# Fitting a minibinder to a helical face of PhoU

A helical surface that mixes exposed aromatic and aliphatic side chains with charged ones poses a chemical problem: a partner must cover the nonpolar groups without leaving polar groups buried and unpaired. Here the surface belonged to the phosphate-specific transport system accessory protein PhoU from Eubacterium sp., and the partner was a three-helix minibinder of 78 residues. All structures and binding outcomes were computed, and none was measured in an assay.

Target sequence: MARAAVGMVSDSVRAYTGRDLALAREVIDRDDTVDDLFNQVKTELTALIAKEPGDSGRWLDLLMVAKYFERIADHATNVAEWAEFAVTGTHPRTAEKRG

Starting binder: QAALKLLKSAEEVDAVQAYFDKRLQEALKEQAKEAKKARKSGDRKRAELIEEQEKGVKKHLKELKKDFKEVEKKAKKL

Computed backbone of the complex, before any changes:
């Protein structure tokens, strides 16, 4: 998950600076993968909390880390949308849709 | 296993944060230069477009820096 989110940030920056439409679209599509990985981490941490309730604070802290990575990926997607806009001239939010 | 990978990745966050911040600041500087150039040439629509993009990217950069900082803070407690 963390490498996926970091890779999305790196690629969104590259897409934006290089005006790479295909890369920008790939970053946007990758957001679903990060969402799936977050759900997987959530499931694992939920099981760990149930199995080891004395460590639940630690598992919740890990869940917060995962949530912040998910937020990071979401923002990378938005940067990639701006990169797409830079190339196409069509604002990704023209329909006021937040995806 | 995914939880342990999150711990290792959080330690790498500082290097990644510094890298992306540098790259995005460079990109924003280039955009400001491009917007200024477009405005001087009288291409107001291009200048406004570039300025809108710059504002949108700066917003997400600020949120990214905030979220990376929170990741680092939480990870160090682990």
């Amino acid at each position: 998950m963390a490498r996926a989110a970091v890779g999305m940030v790196s690629d969104s920056v590259r897409a934006y600076t290089g005006r790479d439409l295909a890369l920008a679209r790939e970053v946007i599509d990758r957001d679903d993968t990060v969402d799936d990985l977050f759900n997987q981490v959530k499931t694992e941490l939920t099981a760990l909390i149930a199995k080891e309730p004395g460590d639940s604070g630690r598992w919740l802290d890990l869940l917060m880390v995962a949530k912040y990575f998910e937020r990071i990926a979401d923002h990378a997607t938005n940067v990639a949308e701006w990169a797409e806009f830079a190339v196409t001239g069509t604002h990704p939010r023209t329909a006021e849709k937040r995806g | 296993q995914a939880a342990l990978k999150l711990l290792k990745s959080a330690e790498e966050v500082d290097a990644v944060q510094a890298y992306f911040d540098k790259r995005l600041q460079e990109a924003l500087k280039e955009q400001a230069k491009e917007a200024k150039k477009a405005r001087k040439s009288g291409d107001r629509k291009r200048a406004e477009l570039i300025e809108e993009q710059e504002k949108g990217v700066k917003k997400h950069l600020k949120e990214l820096k905030k979220d990376f900082k929170e990741v680092e803070k939480k990870a160090k407690k682990l």

Each step made replacements in the current lead, the best design up to that point, and was judged against it. Target residues are labelled as such; all others belong to the binder.

## The central patch and its borders

The L64W/V71I variant was predicted to bind about as well as the starting design, which remained the lead. On helix 3, L64 lay against target I72 and H75; tryptophan also reached target V9, V13, A76 and V79. I71 kept valine's partners, while V13 lost target F69. Broader contact brought no net gain.

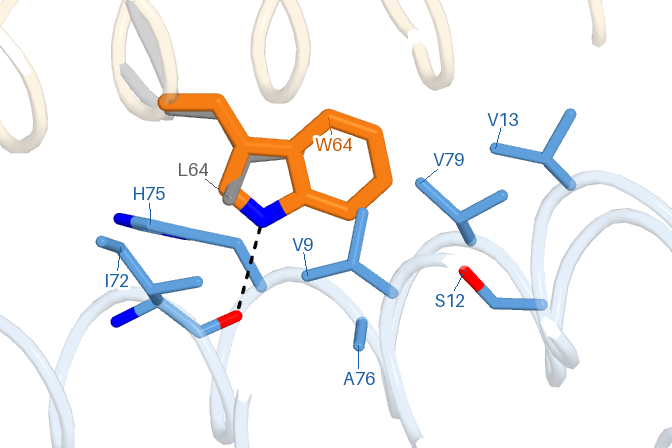
L64W among target V9, V13, I72, H75 and V79, with the old side chain gray, the new one orange and target residues blue. In every panel, a dashed line is a polar contact in that particular model; the text goes by what most predictions agree on, which may be fewer bonds.

Calculations indicated that L24I/E34Q was neutral toward complex formation, and it was set aside. On helix 2, position 24 lost target V13, and the salt bridge from position 34 to target R19 became a hydrogen bond. New hydrogen bonds elsewhere may have compensated.

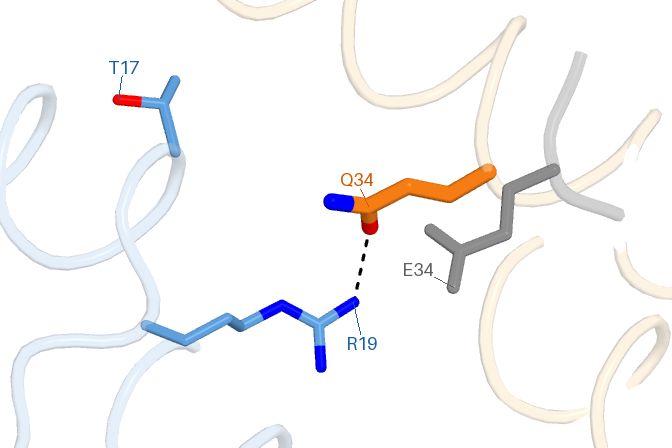
E34Q beside target T17 and R19.

With E12Y/Y19K/L49F, predicted binding persisted unchanged, as did the lead. F49 extended leucine's contact with target F85 to target A86 and G89. Meanwhile, position 12 traded a salt bridge to target R3 for contact with target V6, and K19 found no lasting partner.

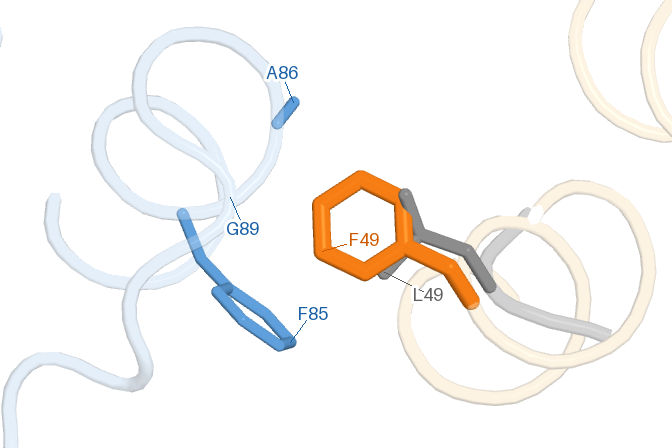
L49F beside target F85, A86 and G89.

The L49V/L78P binder underperformed the current lead in the calculations and was dropped. The terminal L78 had rested against target R58, D61 and L62, but the variant could not be placed reliably, leaving the cause uncertain.

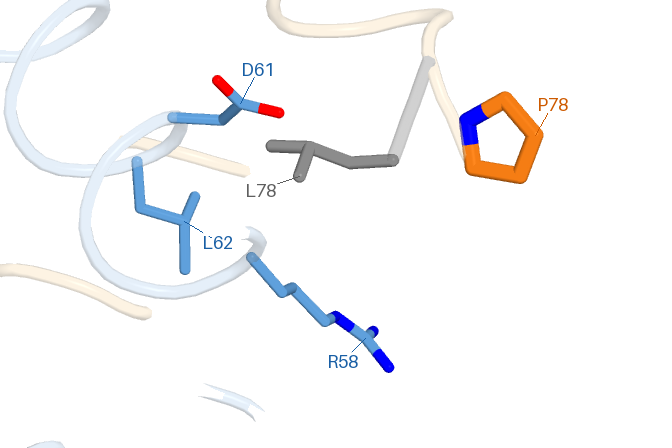
L78P laid onto the earlier pose, near target R58, D61 and L62.

## Helix 3 and the flanking helices

Given H60E/K74L, the variant was expected to surpass the current lead, and both replacements were kept. H60 had hydrogen-bonded to target H75; glutamate bonded to target H75 and N78 and touched target V79. Where K74 had met only target V65, leucine added target D61, M64 and Y68. A hydrogen-bond acceptor plausibly suited the first site and a nonpolar chain the second, although their effects were not separated.

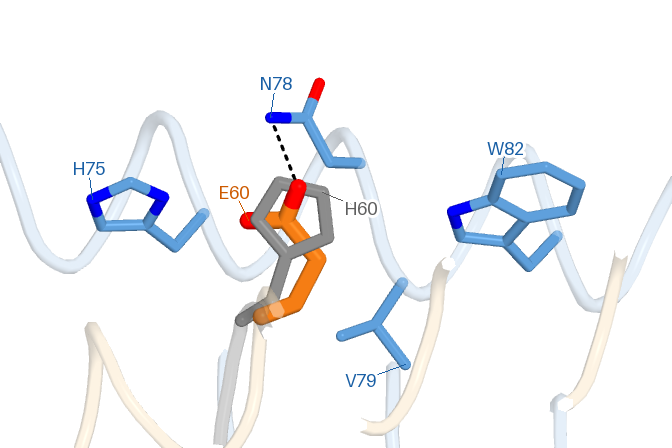
H60E among target H75, N78, V79 and W82.

A2M/V13A appeared to have no effect on computed binding and was not retained. On helix 1, methionine made no steady contact where alanine had grazed target V41 and E44. Shortening V13 removed its contact with target F69.

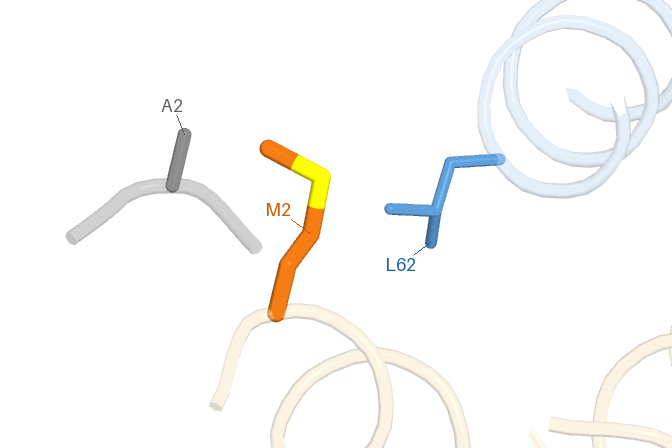
A2M near target L62, with the old binder laid onto the new pose.

The F20M/L49V/V71Y variant was predicted to bind better and became the lead. Flexible M20 spanned target V9 and V13, whereas phenylalanine had met only the former. Y71 kept target F69 and exchanged target Y68 for target V65, while V49 still touched target F85. A better fit across the nonpolar surface was a plausible joint explanation.

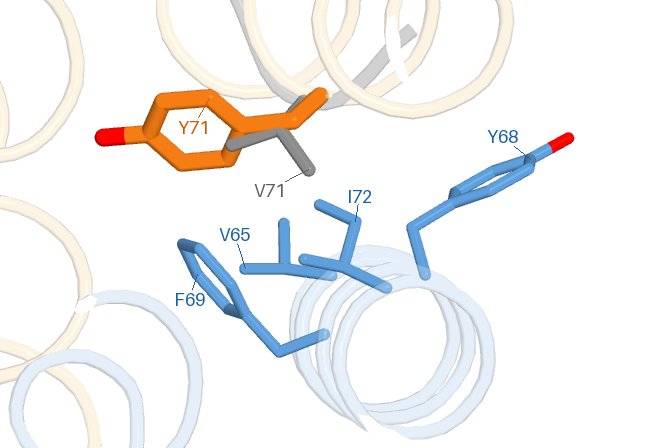
V71Y among target V65, Y68, F69 and I72.

Calculations indicated that Q31A/Q53W strongly disfavored complex formation, so it was discarded. Q31 had hydrogen-bonded to target Y16, and Q53 had fitted against target W82, F85 and A86. Alanine could not make that bond and tryptophan may have been too bulky, but no dependable structure was available to check this.

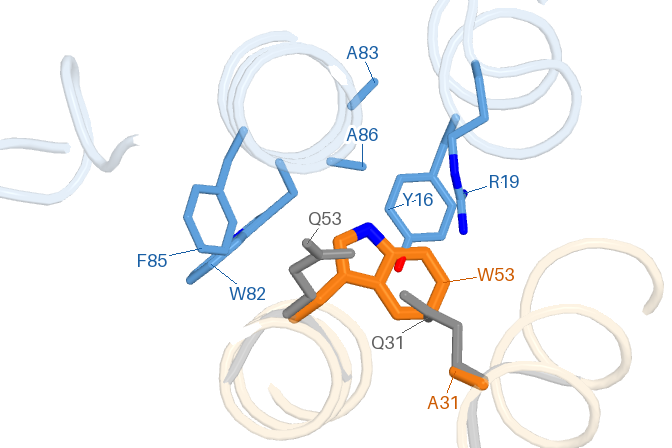
Q53W and Q31A laid onto the earlier pose, near target Y16, W82, F85 and A86.

With V49F/E70N, predicted binding improved, and both replacements were carried forward. The ring reached beyond target F85 to target A86 and G89, whose small size probably allowed close approach. N70 retained the contact with target Y68 while removing a charge, which could also have contributed.

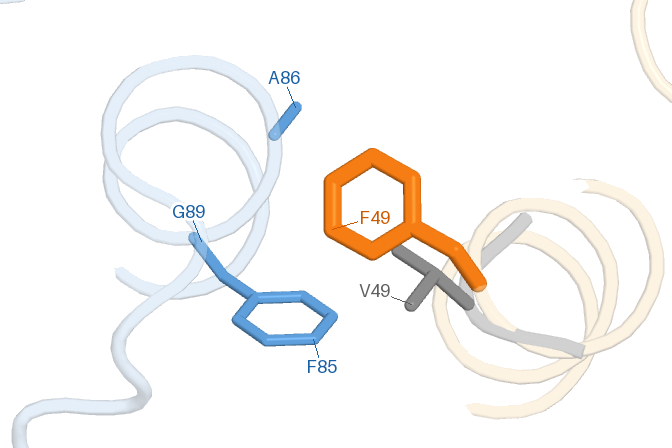
V49F beside target F85, A86 and G89.

## The target's aromatic patches and the polar stretch between them

The E52S/Y71F binder was computed to underperform the current lead and was dropped. E52 had lain along target W82 and F85, whereas serine merely brushed the tryptophan. F71 kept tyrosine's partners, so the contacts pointed toward position 52 without excluding a role for the lost hydroxyl.

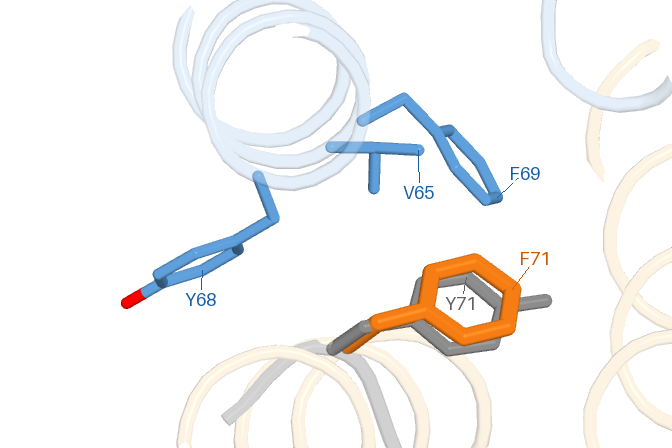
Y71F beside target V65, Y68 and F69.

Given L7I/F49G/E60D, the variant was expected to fall short, and the lead stood. D60 preserved the hydrogen bonds to target H75 and N78, and I7 gained target L62. Glycine surrendered nearly all the contact made by F49, the most visible candidate for the loss.

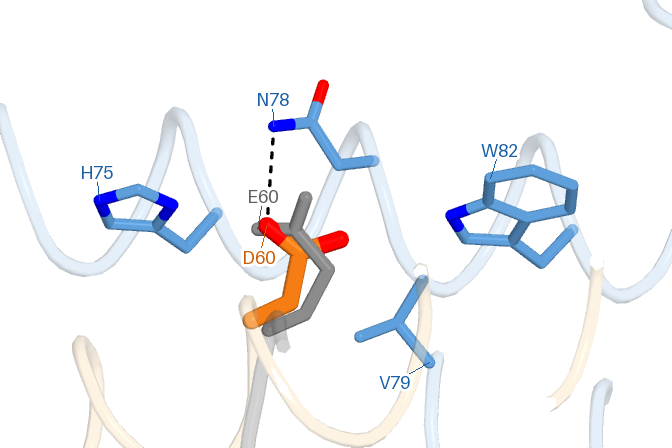
E60D among target H75, N78, V79 and W82.

E52R/Q53L appeared to leave modelled binding unaffected and was not adopted. Despite a reversed charge and a lost amide, both positions kept their partners around target W82 and F85. Side-chain length may have mattered more than charge at position 52.

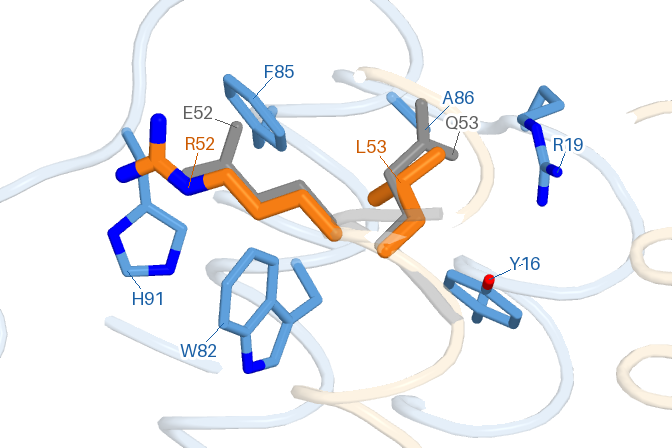
Q53L and E52R near target Y16, W82, F85, A86 and H91.

The E60M/L64F/F68Y variant was predicted to bind far worse and was rejected. Methionine lost the hydrogen bonds to target H75 and N78, F64 gained no new partners, and Y68 lost phenylalanine's contacts with target V6 and I72. Polar pairing and nonpolar fit probably suffered together.

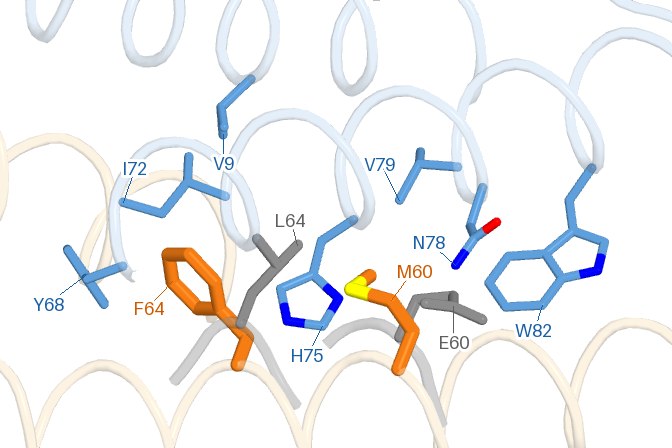
E60M and L64F among target I72, H75, N78 and V79.

Calculations indicated that E63G/D67L was neutral toward complex formation, leaving the lead in place. Both salt bridges to target R71 vanished, while L67 lay against target Y68, R71 and I72. Either those ion pairs contributed little or the added nonpolar contact offset them.

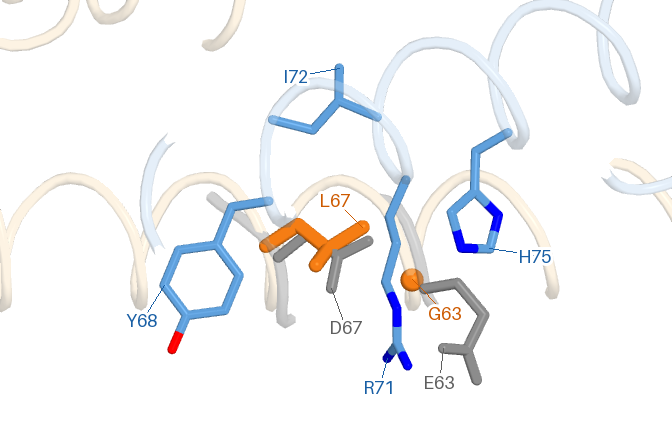
D67L and E63G beside target Y68, R71, I72 and H75.

With Y19G/F49V, predicted binding deteriorated, and neither replacement was kept. Glycine removed the ring that by now rested on target V13 and R14, and may have destabilized helix 2. Valine withdrew from target A86 and G89.

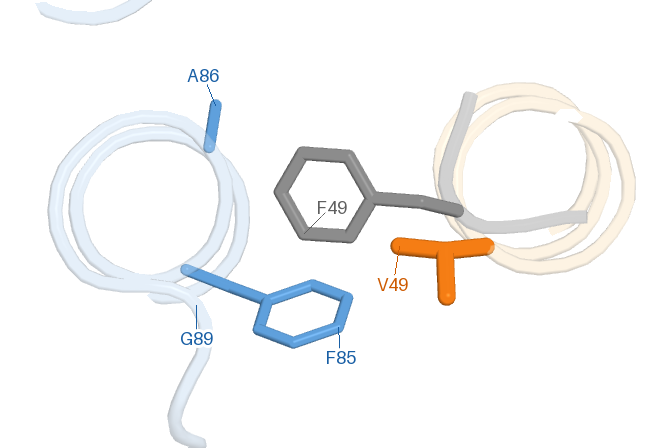
F49V beside target F85, A86 and G89.

The L24I/L64Y binder greatly underperformed the current lead in the calculations and was discarded. I24 still touched target V13, but Y64 lost target H75. Since L24I had been tolerated in an earlier step, suspicion fell on tyrosine. Size alone was a poor explanation, because tryptophan had also been tolerated; an awkwardly buried hydroxyl was one possibility.

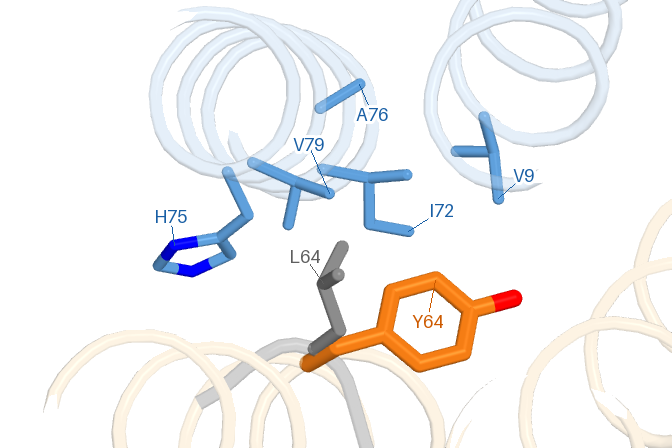
L64Y among target V9, I72, H75, A76 and V79.

Given V13A/Q53L, the variant was expected to fall short of the current lead and was set aside. A13 lost target F69 and only skimmed target V6, while L53 exchanged target F85 for target Y16. Each replacement had appeared in a neutral step, suggesting that tolerance depended on the surrounding sequence.

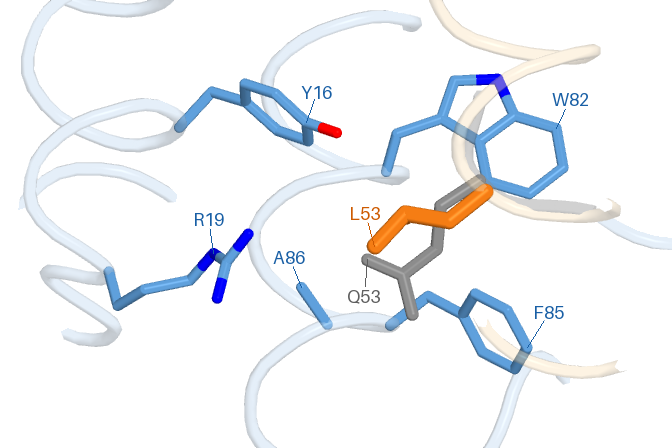
Q53L among target Y16, R19, W82, F85 and A86.

## The loop after helix 1 and the interface edges

S9G/A27K appeared to improve predicted binding greatly, and the variant became the lead. Alanine had scarcely reached target Y16 and T17; lysine's long chain lay against both, despite the like charge of nearby target R19. G9 only grazed the target, but its flexibility may have helped helix 1 settle: A2 gained target Q40 and V41, and the A3 backbone hydrogen-bonded to target E44. Neither replacement was tested alone.

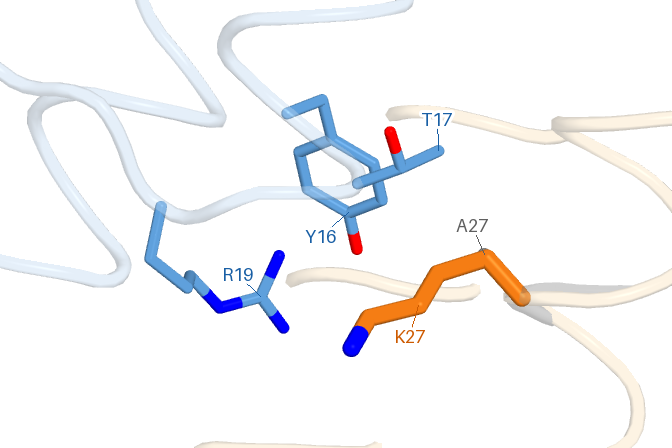
A27K beside target Y16, T17 and R19.

The G9I/L74V variant was predicted to bind far worse and was not kept. The shorter V74 lost target M64 and Y68. Branched isoleucine may also have constrained the loop, since A2 lost its contacts with target Q40, V41 and E44.

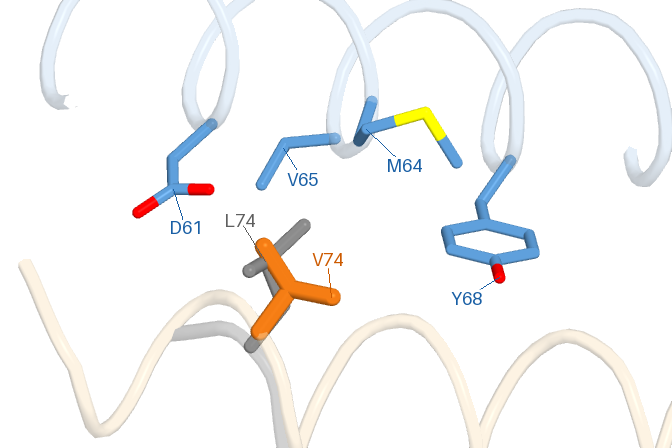
L74V beside target D61, M64, V65 and Y68.

## The interface as a whole

The best design carried S9G/F20M/A27K/L49F/H60E/E70N/V71Y/K74L. It was predicted to bind far better than the starting design, with a confidently modelled interface.

Final binder: QAALKLLKGAEEVDAVQAYMDKRLQEKLKEQAKEAKKARKSGDRKRAEFIEEQEKGVKKELKELKKDFKNYEKLAKKL

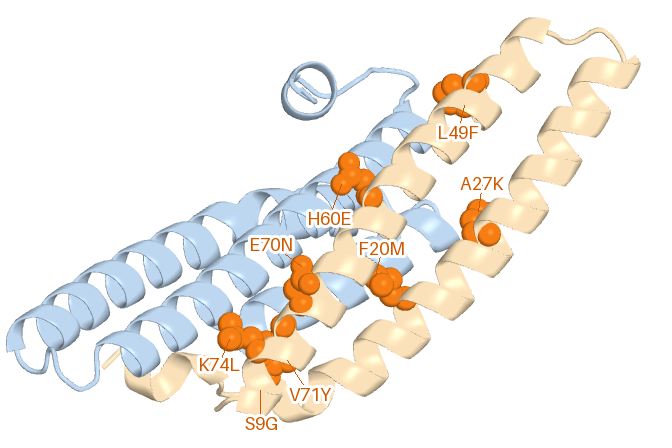
The final complex, with the target pale blue, the binder pale orange and side chains that differ from the start as orange spheres.

Because replacements came in groups, preferences at single positions remained inferences. Along helix 3, the predictions favored an aromatic ring at 49 against target F85, A86 and G89, a long side chain at 52, and a carboxylate at 60 for target H75 and N78. Beyond these, L64, F68, Y71 and L74 covered the largely nonpolar stretch from target M64 to target I72. Elsewhere they favored a flexible glycine at 9, a ring at 19, methionine at 20 against target V9 and V13, and a long chain at 27 reaching target Y16 and T17.

The predictions disfavored combinations that stripped position 49 to glycine, shortened 52 or 74, removed the hydrogen bonds at 31 or 60, or introduced isoleucine at 9, tryptophan at 53, tyrosine at 64 or 68, or proline at 78. Overall, they favored well-fitted nonpolar coverage around a hydrogen-bonded center, with salt bridges apparently more open to exchange.